The target is a DUF4176 domain-containing protein from Enterococcus faecalis, possibly just one domain of it. The binding site spans a strand near its N-terminus, the largely hydrophobic helix that follows, and a patch near its C-terminus.

Target sequence: MVKKQVVLTVPQFKRFMGFVDTIFTEIYPIGTIVELDEELLTEDVKVLFTTDELGLFVSVQGRKLTIPETQMMIDYVGTLWPFGLQAEVEPIYFNSVMVKRVISEGPTNAYEEKFTFEVLRKQLVQDEKYSCTYV

The starting design is a 64-residue minibinder with three helices and a strand that pairs with the target's strand.

Starting sequence: PSREENFEILKKIAIEILGDEEEAKDLIEILKVFVGDEIVEYLYETYIENQKLFPDKIIVKYNN

Structure prediction before any mutation:
């Protein structure tokens, strides 16, 4: 049986995938603690983790950050957990695909969910912004 | 935000990207079988598998 299919160029697909990601991928609340996948980190990021015994744990501090002069976004910025925001510690930028697992979900309620939907999904789609994950 | 609203938004985006309303409708119908973030996983897997076969295109079709 012949099935429906749609053929996209690679650029068309990547642009479409960026919007699908924005609409459907889970957006973790501020304060969520994640473990990052070591295999997906660059060496520059790995050097920011000061001990192997604690794992690569990051607390989400910001979400959907525009890369200047582009329509692209980095999904998250955070800090080493449980060390936290300290002098001389650089923030860690990461995308959803780099998350190995969620250690603890940050606080959420109807107010946070509304902000996530209105600002971090709807408004970003309307502004034609998308995650750099798929570029 | 309802599931229906999300697919209506995505359809408008697909029309703009593809330049063809009928292809966009077909794309959305293919994707409506997925729930939650399964649609993201499906598309990523589709991309990876297609790149093994075709360097310049992605074929999105029903998951048989």
């Amino acid at each position: 049986m012949v099935k429906k299919q749609v053929v996209l160029t690679v650029p068309q697909f990547k642009r479409f995938m960026g919007f699908v990601d924005t609409i459907f991928t889970e957006i973790y609340p501020i304060g969520t603690i994640v473990e990052l996948d070591e295999e997906l980190l660059t060496e520059d990021v790995k050097v920011l983790f000061t001990t192997d015994e604690l794992g690569l744990f990051v607390s989400v501090q910001g979400r959907k950050l525009t890369i200047p002069e582009t329509q692209m976004m980095i999904d998250y910025v955070g800090t080493l957990w449980p060390f936290g925001l300290q002098a001389e510690v650089e923030p860690i930028y990461f995308n959803s695909v780099m998350v190995k697992r969620v250690i603890s979900e940050g606080p959420t309620n109807a107010y946070e969910e509304k902000f996530t939907f209105e600002v971090l999904r709807k408004q970003l789609v309307q502004d034609e912004k998308y995650s750099c994950t798929y570029v | 935000p309802s599931r229906e609203e999300n697919f209506e938004i995505l359809k408008k985006i697909a029309i703009e990207i593809l330049g063809d309303e009928e292809e966009a409708k077909d794309l959305i119908e293919i994707l409506k079988v997925f729930v939650g973030d399964e649609i993201v996983e499906y598309l990523y897997e589709t991309y990876i598998e297609n790149q093994k076969l075709f360097p310049d295109k992605i074929i999105v079709k029903y998951n048989n």

All structures and outcomes here are computed rather than measured. Each step edits the incumbent, the best design so far.

## Step 1: F7L and I13L

In the binder's first helix, Phe7 rests on target Phe24, and Ile13 on target Phe19 and Val125. With both changed to leucine, predicted binding stays level, and the starting design remains the incumbent. Leu7 only grazes Phe24 and Leu13 loses Val125, but binder Ile17 picks up Phe19, perhaps compensating.

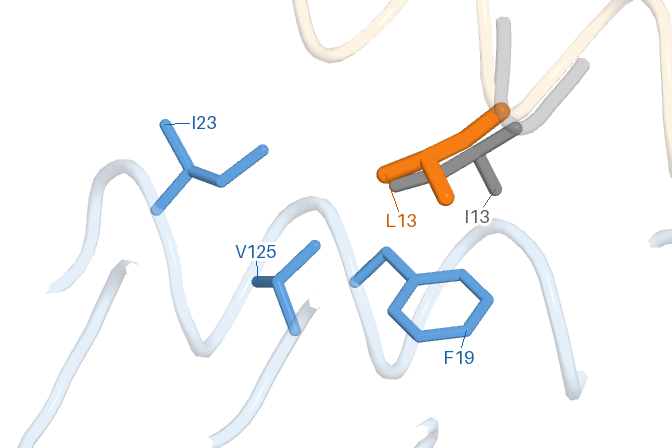
I13L with target Phe19, Ile23 and Val125; the old side chain is gray, the new one orange and the target's residues blue. These views use one predicted model apiece and draw its polar contacts as dashes; only those that persist from model to model count as bonds in the text.

## Step 2: Q51W and V60K

Gln51, in the binder's third helix, brushes target Val10. Val60, in its strand, hydrogen-bonds backbone to backbone with target Val6 and touches target Phe13. Predicted binding after these edits is far worse than the incumbent's. No reliable pose emerges; a charge beside Phe13 may be costly, though neither edit is isolated.

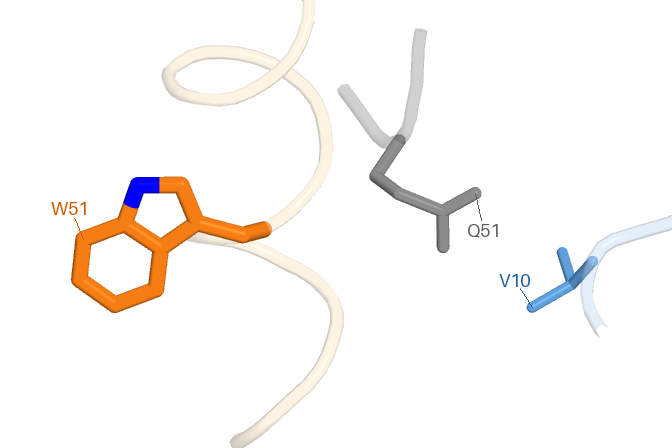
Q51W near target Val10, overlaid on the earlier pose.

## Step 3: P1S and D56G

Both binder residues sit in loops: Pro1 against target Phe117, Asp56 at the fringe of target Thr9 and Val10. The variant wins on predicted affinity and becomes the incumbent. Ser1 and Gly56 keep the same neighbours, while binder Val60 loses target Phe13. The contacts do not explain the gain, and either edit could be responsible.

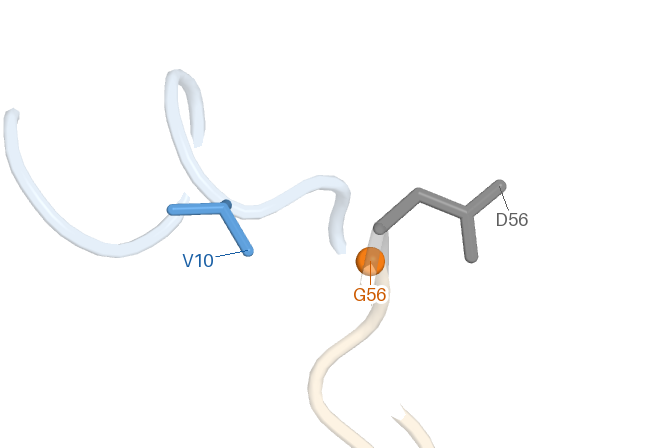
D56G beside target Val10.

## Step 4: L10W

Leu10, in the binder's first helix, nestles against target Phe16, Val20 and Ile23. With tryptophan there, modelled binding drops sharply. Trp10 keeps Ile23 but trades the others for target Arg121, Lys122 and Val125, and binder Asn6 leaves target Ile23 and Phe24. The ring is probably too large for leucine's niche.

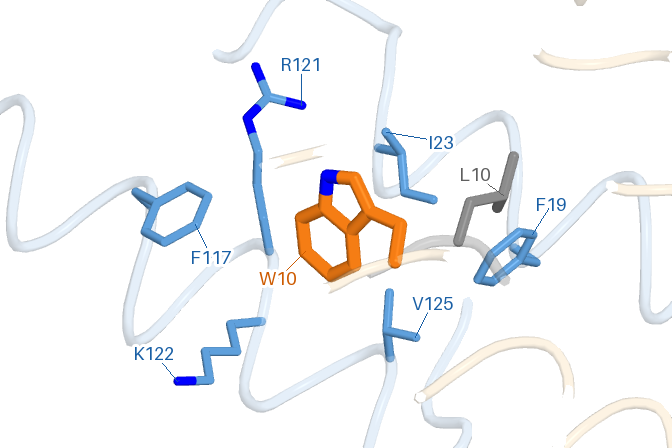
L10W with target Ile23, Arg121, Lys122 and Val125, the old binder overlaid on the new pose.

## Step 5: L27F and V60G

Leu27, in the binder's second helix, contacts target Phe16, while binder Val60 pairs with target Val6. Binding after these edits is predicted to be far worse than the incumbent's, with no dependable pose. Phenylalanine may crowd the interface, glycine may loosen the strand, or both.

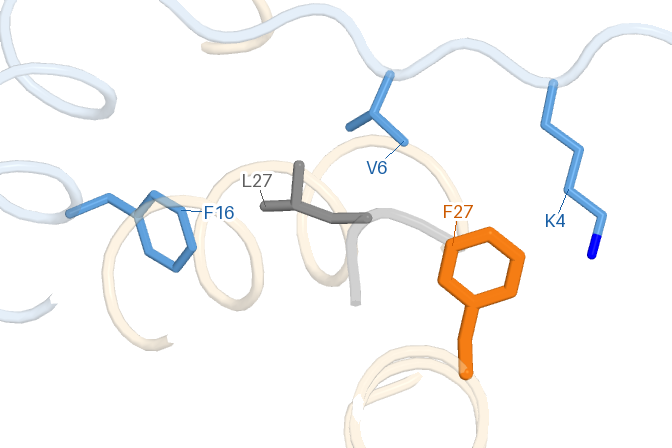
L27F with target Lys4, Val6 and Phe16, overlaid on the earlier pose.

## Step 6: L10Y

Tyrosine now replaces the binder leucine lying against target Phe16, Val20 and Ile23. Against the incumbent, this variant loses heavily on computed affinity. The binder shifts, and Tyr10 meets target Phe117 and Arg121 instead. As with tryptophan, a bulky aromatic seems unable to fit the original spot.

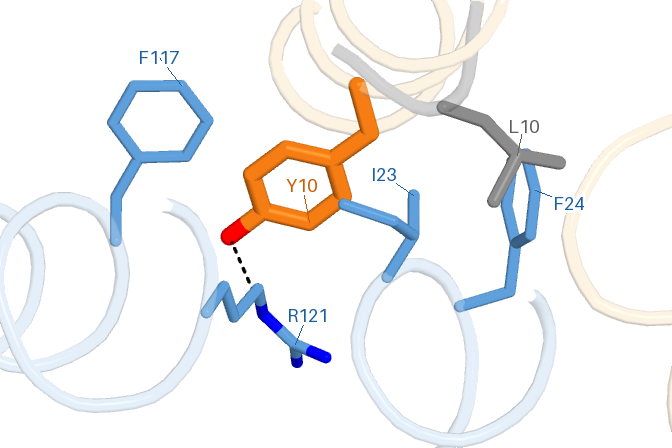
L10Y with target Ile23, Phe24, Phe117 and Arg121, the old binder overlaid on the new pose.

## Step 7: Q51E

This edit puts a negative charge at binder Gln51, which only skims target Val10. Predicted binding holds level, so the incumbent stays. Glu51 makes no lasting target contact, suggesting a peripheral position with room for a charge.

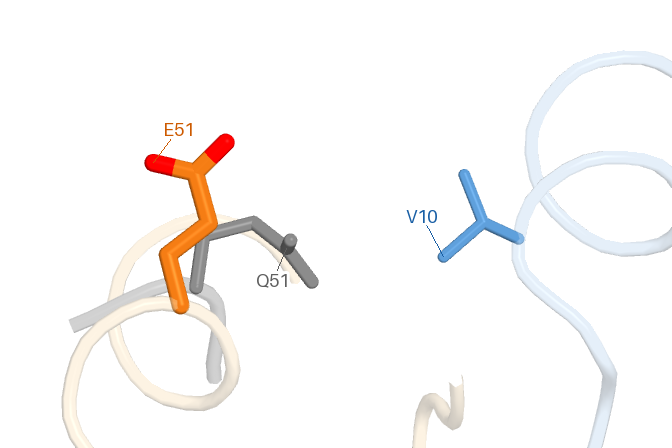
Q51E near target Val10.

## Step 8: K57Q

Lys57, in the binder's strand, lies against target Val7. Expected binding after the edit is on par with the incumbent's, and lysine is retained. Gln57 touches Val7 too, so that contact apparently needs no positive charge.

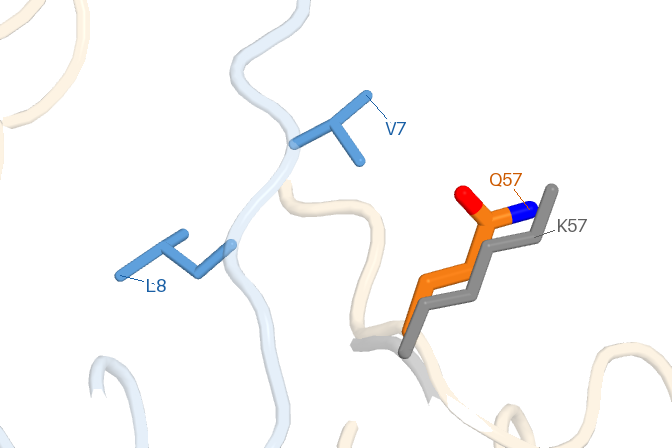
K57Q with target Val7 and Leu8.

## Step 9: L18M and Q51M

Leu18, in the binder's first helix, touches target Leu8, and binder Gln51 grazes target Val10. The variant ties on predicted affinity and is not carried forward. Each methionine reproduces the old contact, and at position 18 one flexible hydrophobic chain plausibly stands in for another.

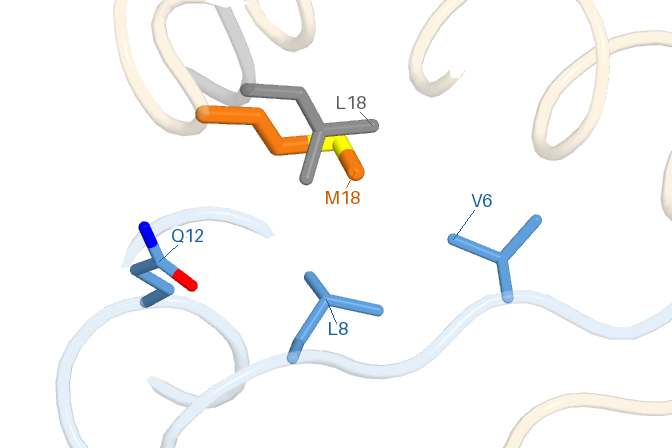
L18M with target Val6, Leu8 and Gln12.

## Step 10: S1L

Ser1, the binder's first residue, sits against target Phe117. With leucine there, computed binding drops. Leu1 still touches Phe117, so the extra hydrophobic bulk finds no new partner, but the contacts leave the decline unexplained.

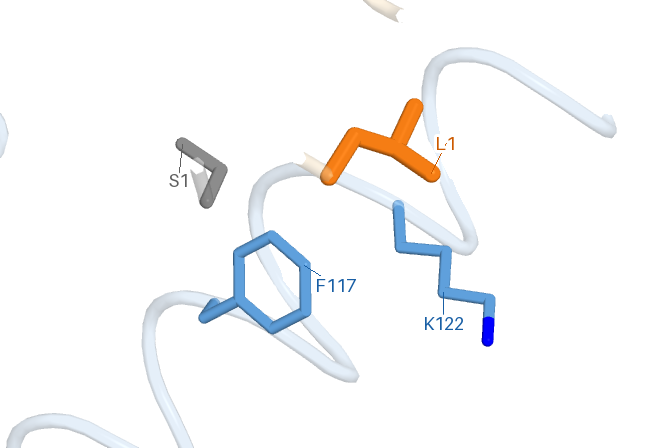
S1L with target Phe117 and Lys122.

## Step 11: I9P and L27M

Binder Ile9 lightly touches target Ile23 and Val125, and binder Leu27 meets target Phe16. Modelled binding after these edits is far worse than the incumbent's, and the binder cannot be placed with confidence. Proline lacks the backbone NH a helix relies on and may disrupt the first helix, though Met27 could contribute.

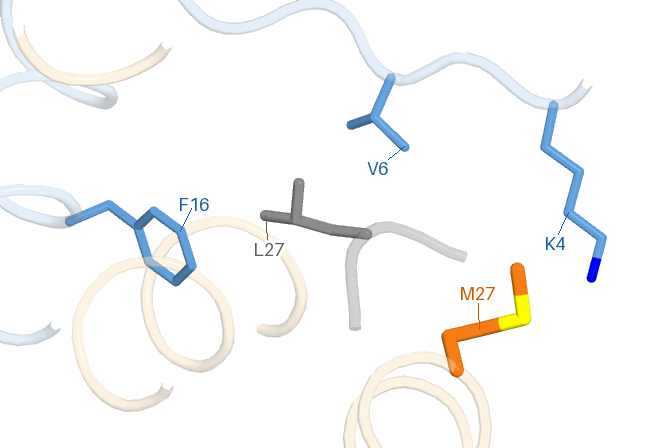
L27M with target Lys4, Val6 and Phe16, overlaid on the earlier pose.

## Step 12: L18N

A small polar side chain replaces binder Leu18, the neighbour of target Leu8. The variant loses badly to the incumbent on predicted affinity. Asn18 finds no steady partner, binder Asn6 and Phe7 lose target Phe24, and binder Leu10 loses target Phe16. Since methionine is tolerated here, a hydrophobic residue probably helps seat the whole helix.

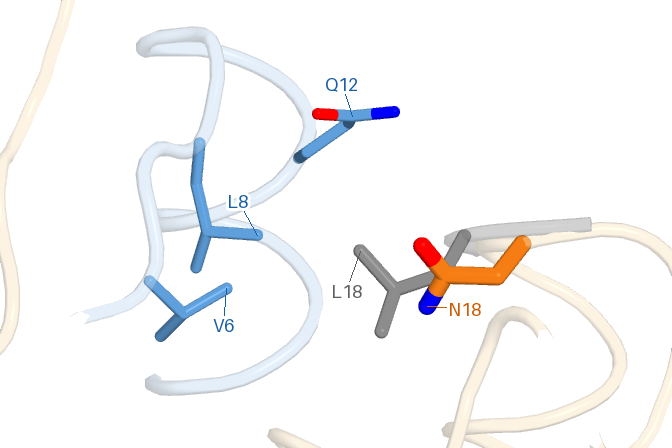
L18N with target Val6, Leu8 and Gln12.

## Step 13: Y62Q

Tyr62, just past the binder's strand, shares a backbone hydrogen bond with target Lys4. With glutamine, predicted binding rises, making this the new incumbent. Gln62 keeps that bond, adds one to the Lys4 backbone, and nestles against target Lys3 and Lys4. Its amide may secure the end of the strand pairing, outweighing losses elsewhere, including the salt bridge from binder Glu16 to target Arg15.

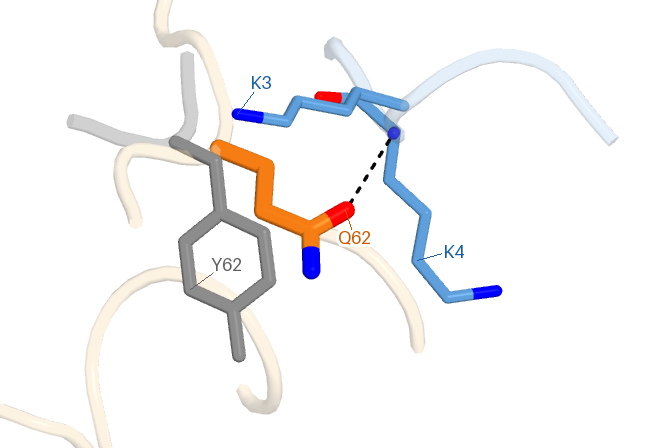
Y62Q with target Lys3 and Lys4.

## Step 14: E16V and Y44W

Glu16, in the binder's first helix, lies near the like-charged target Glu128; Tyr44, in its third, brushes target Met17. Computed binding after these edits is far worse than the incumbent's, without a trustworthy pose. Any relief from repulsion may be outweighed by valine's poor fit to helices or by tryptophan's bulk.

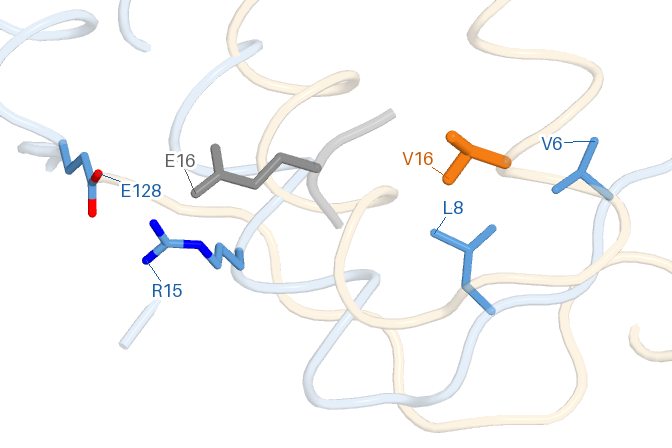
E16V with target Arg15 and Glu128, overlaid on the earlier pose.

## Step 15: E5D and I17L

In the binder's first helix, Glu5 touches target Phe117 and forms a salt bridge with target Lys122. Binder Ile17 contacts target Gln12, Arg15 and Phe16, its backbone hydrogen-bonding to Gln12. The variant loses by a wide margin on predicted affinity, and its placement is uncertain. Both edits are conservative, so glutamate's reach, isoleucine's shape or both may matter.

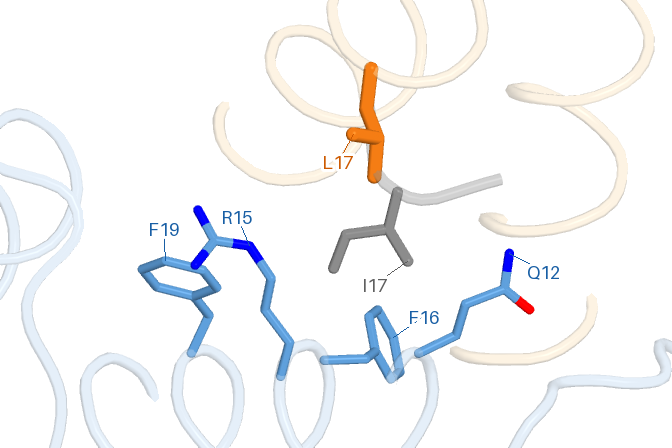
I17L with target Gln12, Arg15, Phe16 and Phe19, overlaid on the earlier pose.

## Step 16: I58R

Ile58, in the binder's strand, pairs with the backbone of target Leu8 and rests on target Val10 and Phe13. With arginine, modelled binding falls steeply, and no convincing pose remains. A long, charged side chain likely suits this hydrophobic patch poorly.

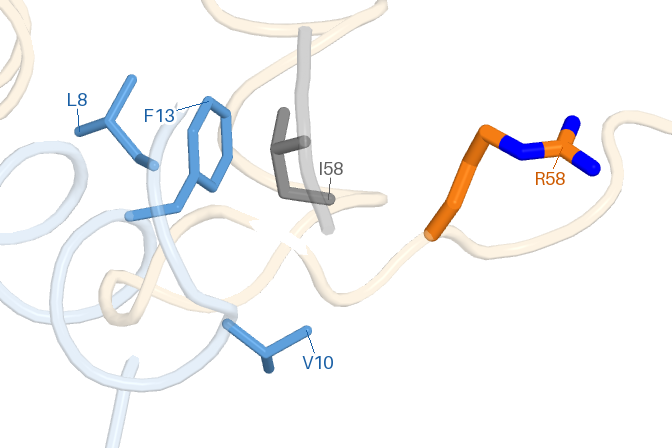
I58R with target Leu8, Val10 and Phe13, overlaid on the earlier pose.

## Step 17: S2A and Y44V

Binder Ser2, opening the first helix, has no stable target contact, and binder Tyr44 only skims target Met17. Predicted binding after these edits is far worse than the incumbent's, with no reliable pose. Such sparse contacts do not explain this. Tyr44, also replaced in step 14, might support the binder's fold, but it is never edited alone.

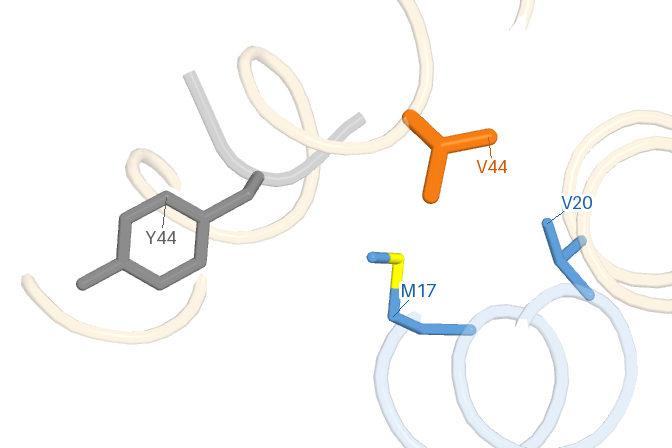
Y44V with target Met17 and Val20, overlaid on the earlier pose.

## Step 18: G56Y

Gly56, in the loop before the binder's strand, grazes target Thr9 and Val10. The variant ties on computed affinity, so glycine stays. Tyr56 gains a backbone hydrogen bond with Val10, and binder Asn64 bonds to target Lys3. Extra contacts need not mean improvement; perhaps the loop pays a conformational price for them.

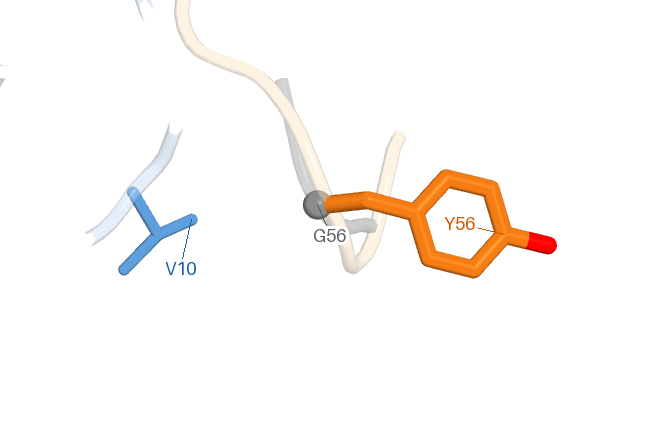
G56Y beside target Val10.

## Step 19: E5M

Methionine replaces binder Glu5, which leans on target Phe117 and pairs with the charge of target Lys122. Predicted binding drops sharply. Met5 cannot form the salt bridge and scarcely reaches Phe117, and binder Leu43 loses target Phe16. A well-placed negative charge probably anchors this end of the helix.

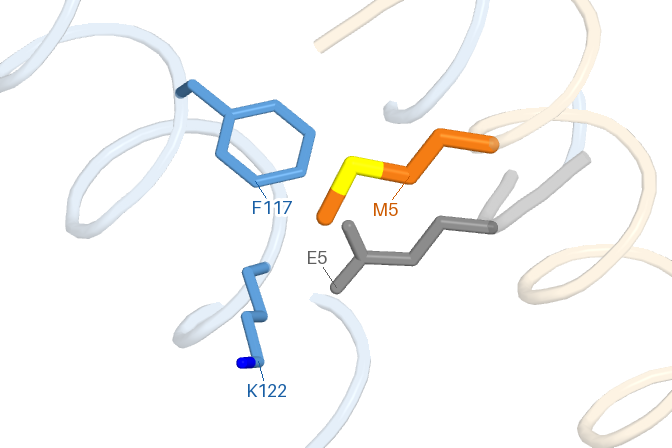
E5M with target Phe117 and Lys122.

## What this target wants

The best design is the incumbent from step 13, carrying P1S, D56G and Y62Q. Its interface is confidently modelled, and it is predicted to bind far better than the start.

Final sequence: SSREENFEILKKIAIEILGDEEEAKDLIEILKVFVGDEIVEYLYETYIENQKLFPGKIIVKQNN

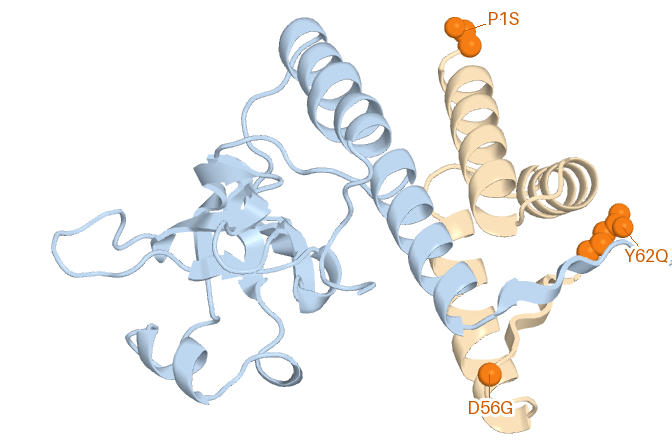
The final complex, with the target pale blue, the binder pale orange and side chains that differ from the start as orange spheres.

The predictions favor a hydrophobic face over target Phe13, Phe16, Val20, Ile23 and Phe24, supplied by binder residues including Leu10, Ile17, Leu27, Ile39 and Leu43. Binder position 10 prefers leucine to a large aromatic, and position 18 wants a hydrophobic chain, leucine or methionine, against target Leu8.

They also favor a binder strand paired with target Val6 and Leu8, with isoleucine at 58 and probably valine at 60. Polar contacts flank this core: binder Gln62 bonds to the backbone of target Lys4, and binder Glu5 pairs with target Lys122. Binder positions 51, 56 and 57 look more forgiving.

In the binder, the predictions argue against large rings at 10, asparagine at 18, arginine at 58, leucine at 1 and removing the charge at 5. Proline within the first helix and replacements for Tyr44 or Val60 also look risky, though that evidence comes only from paired edits.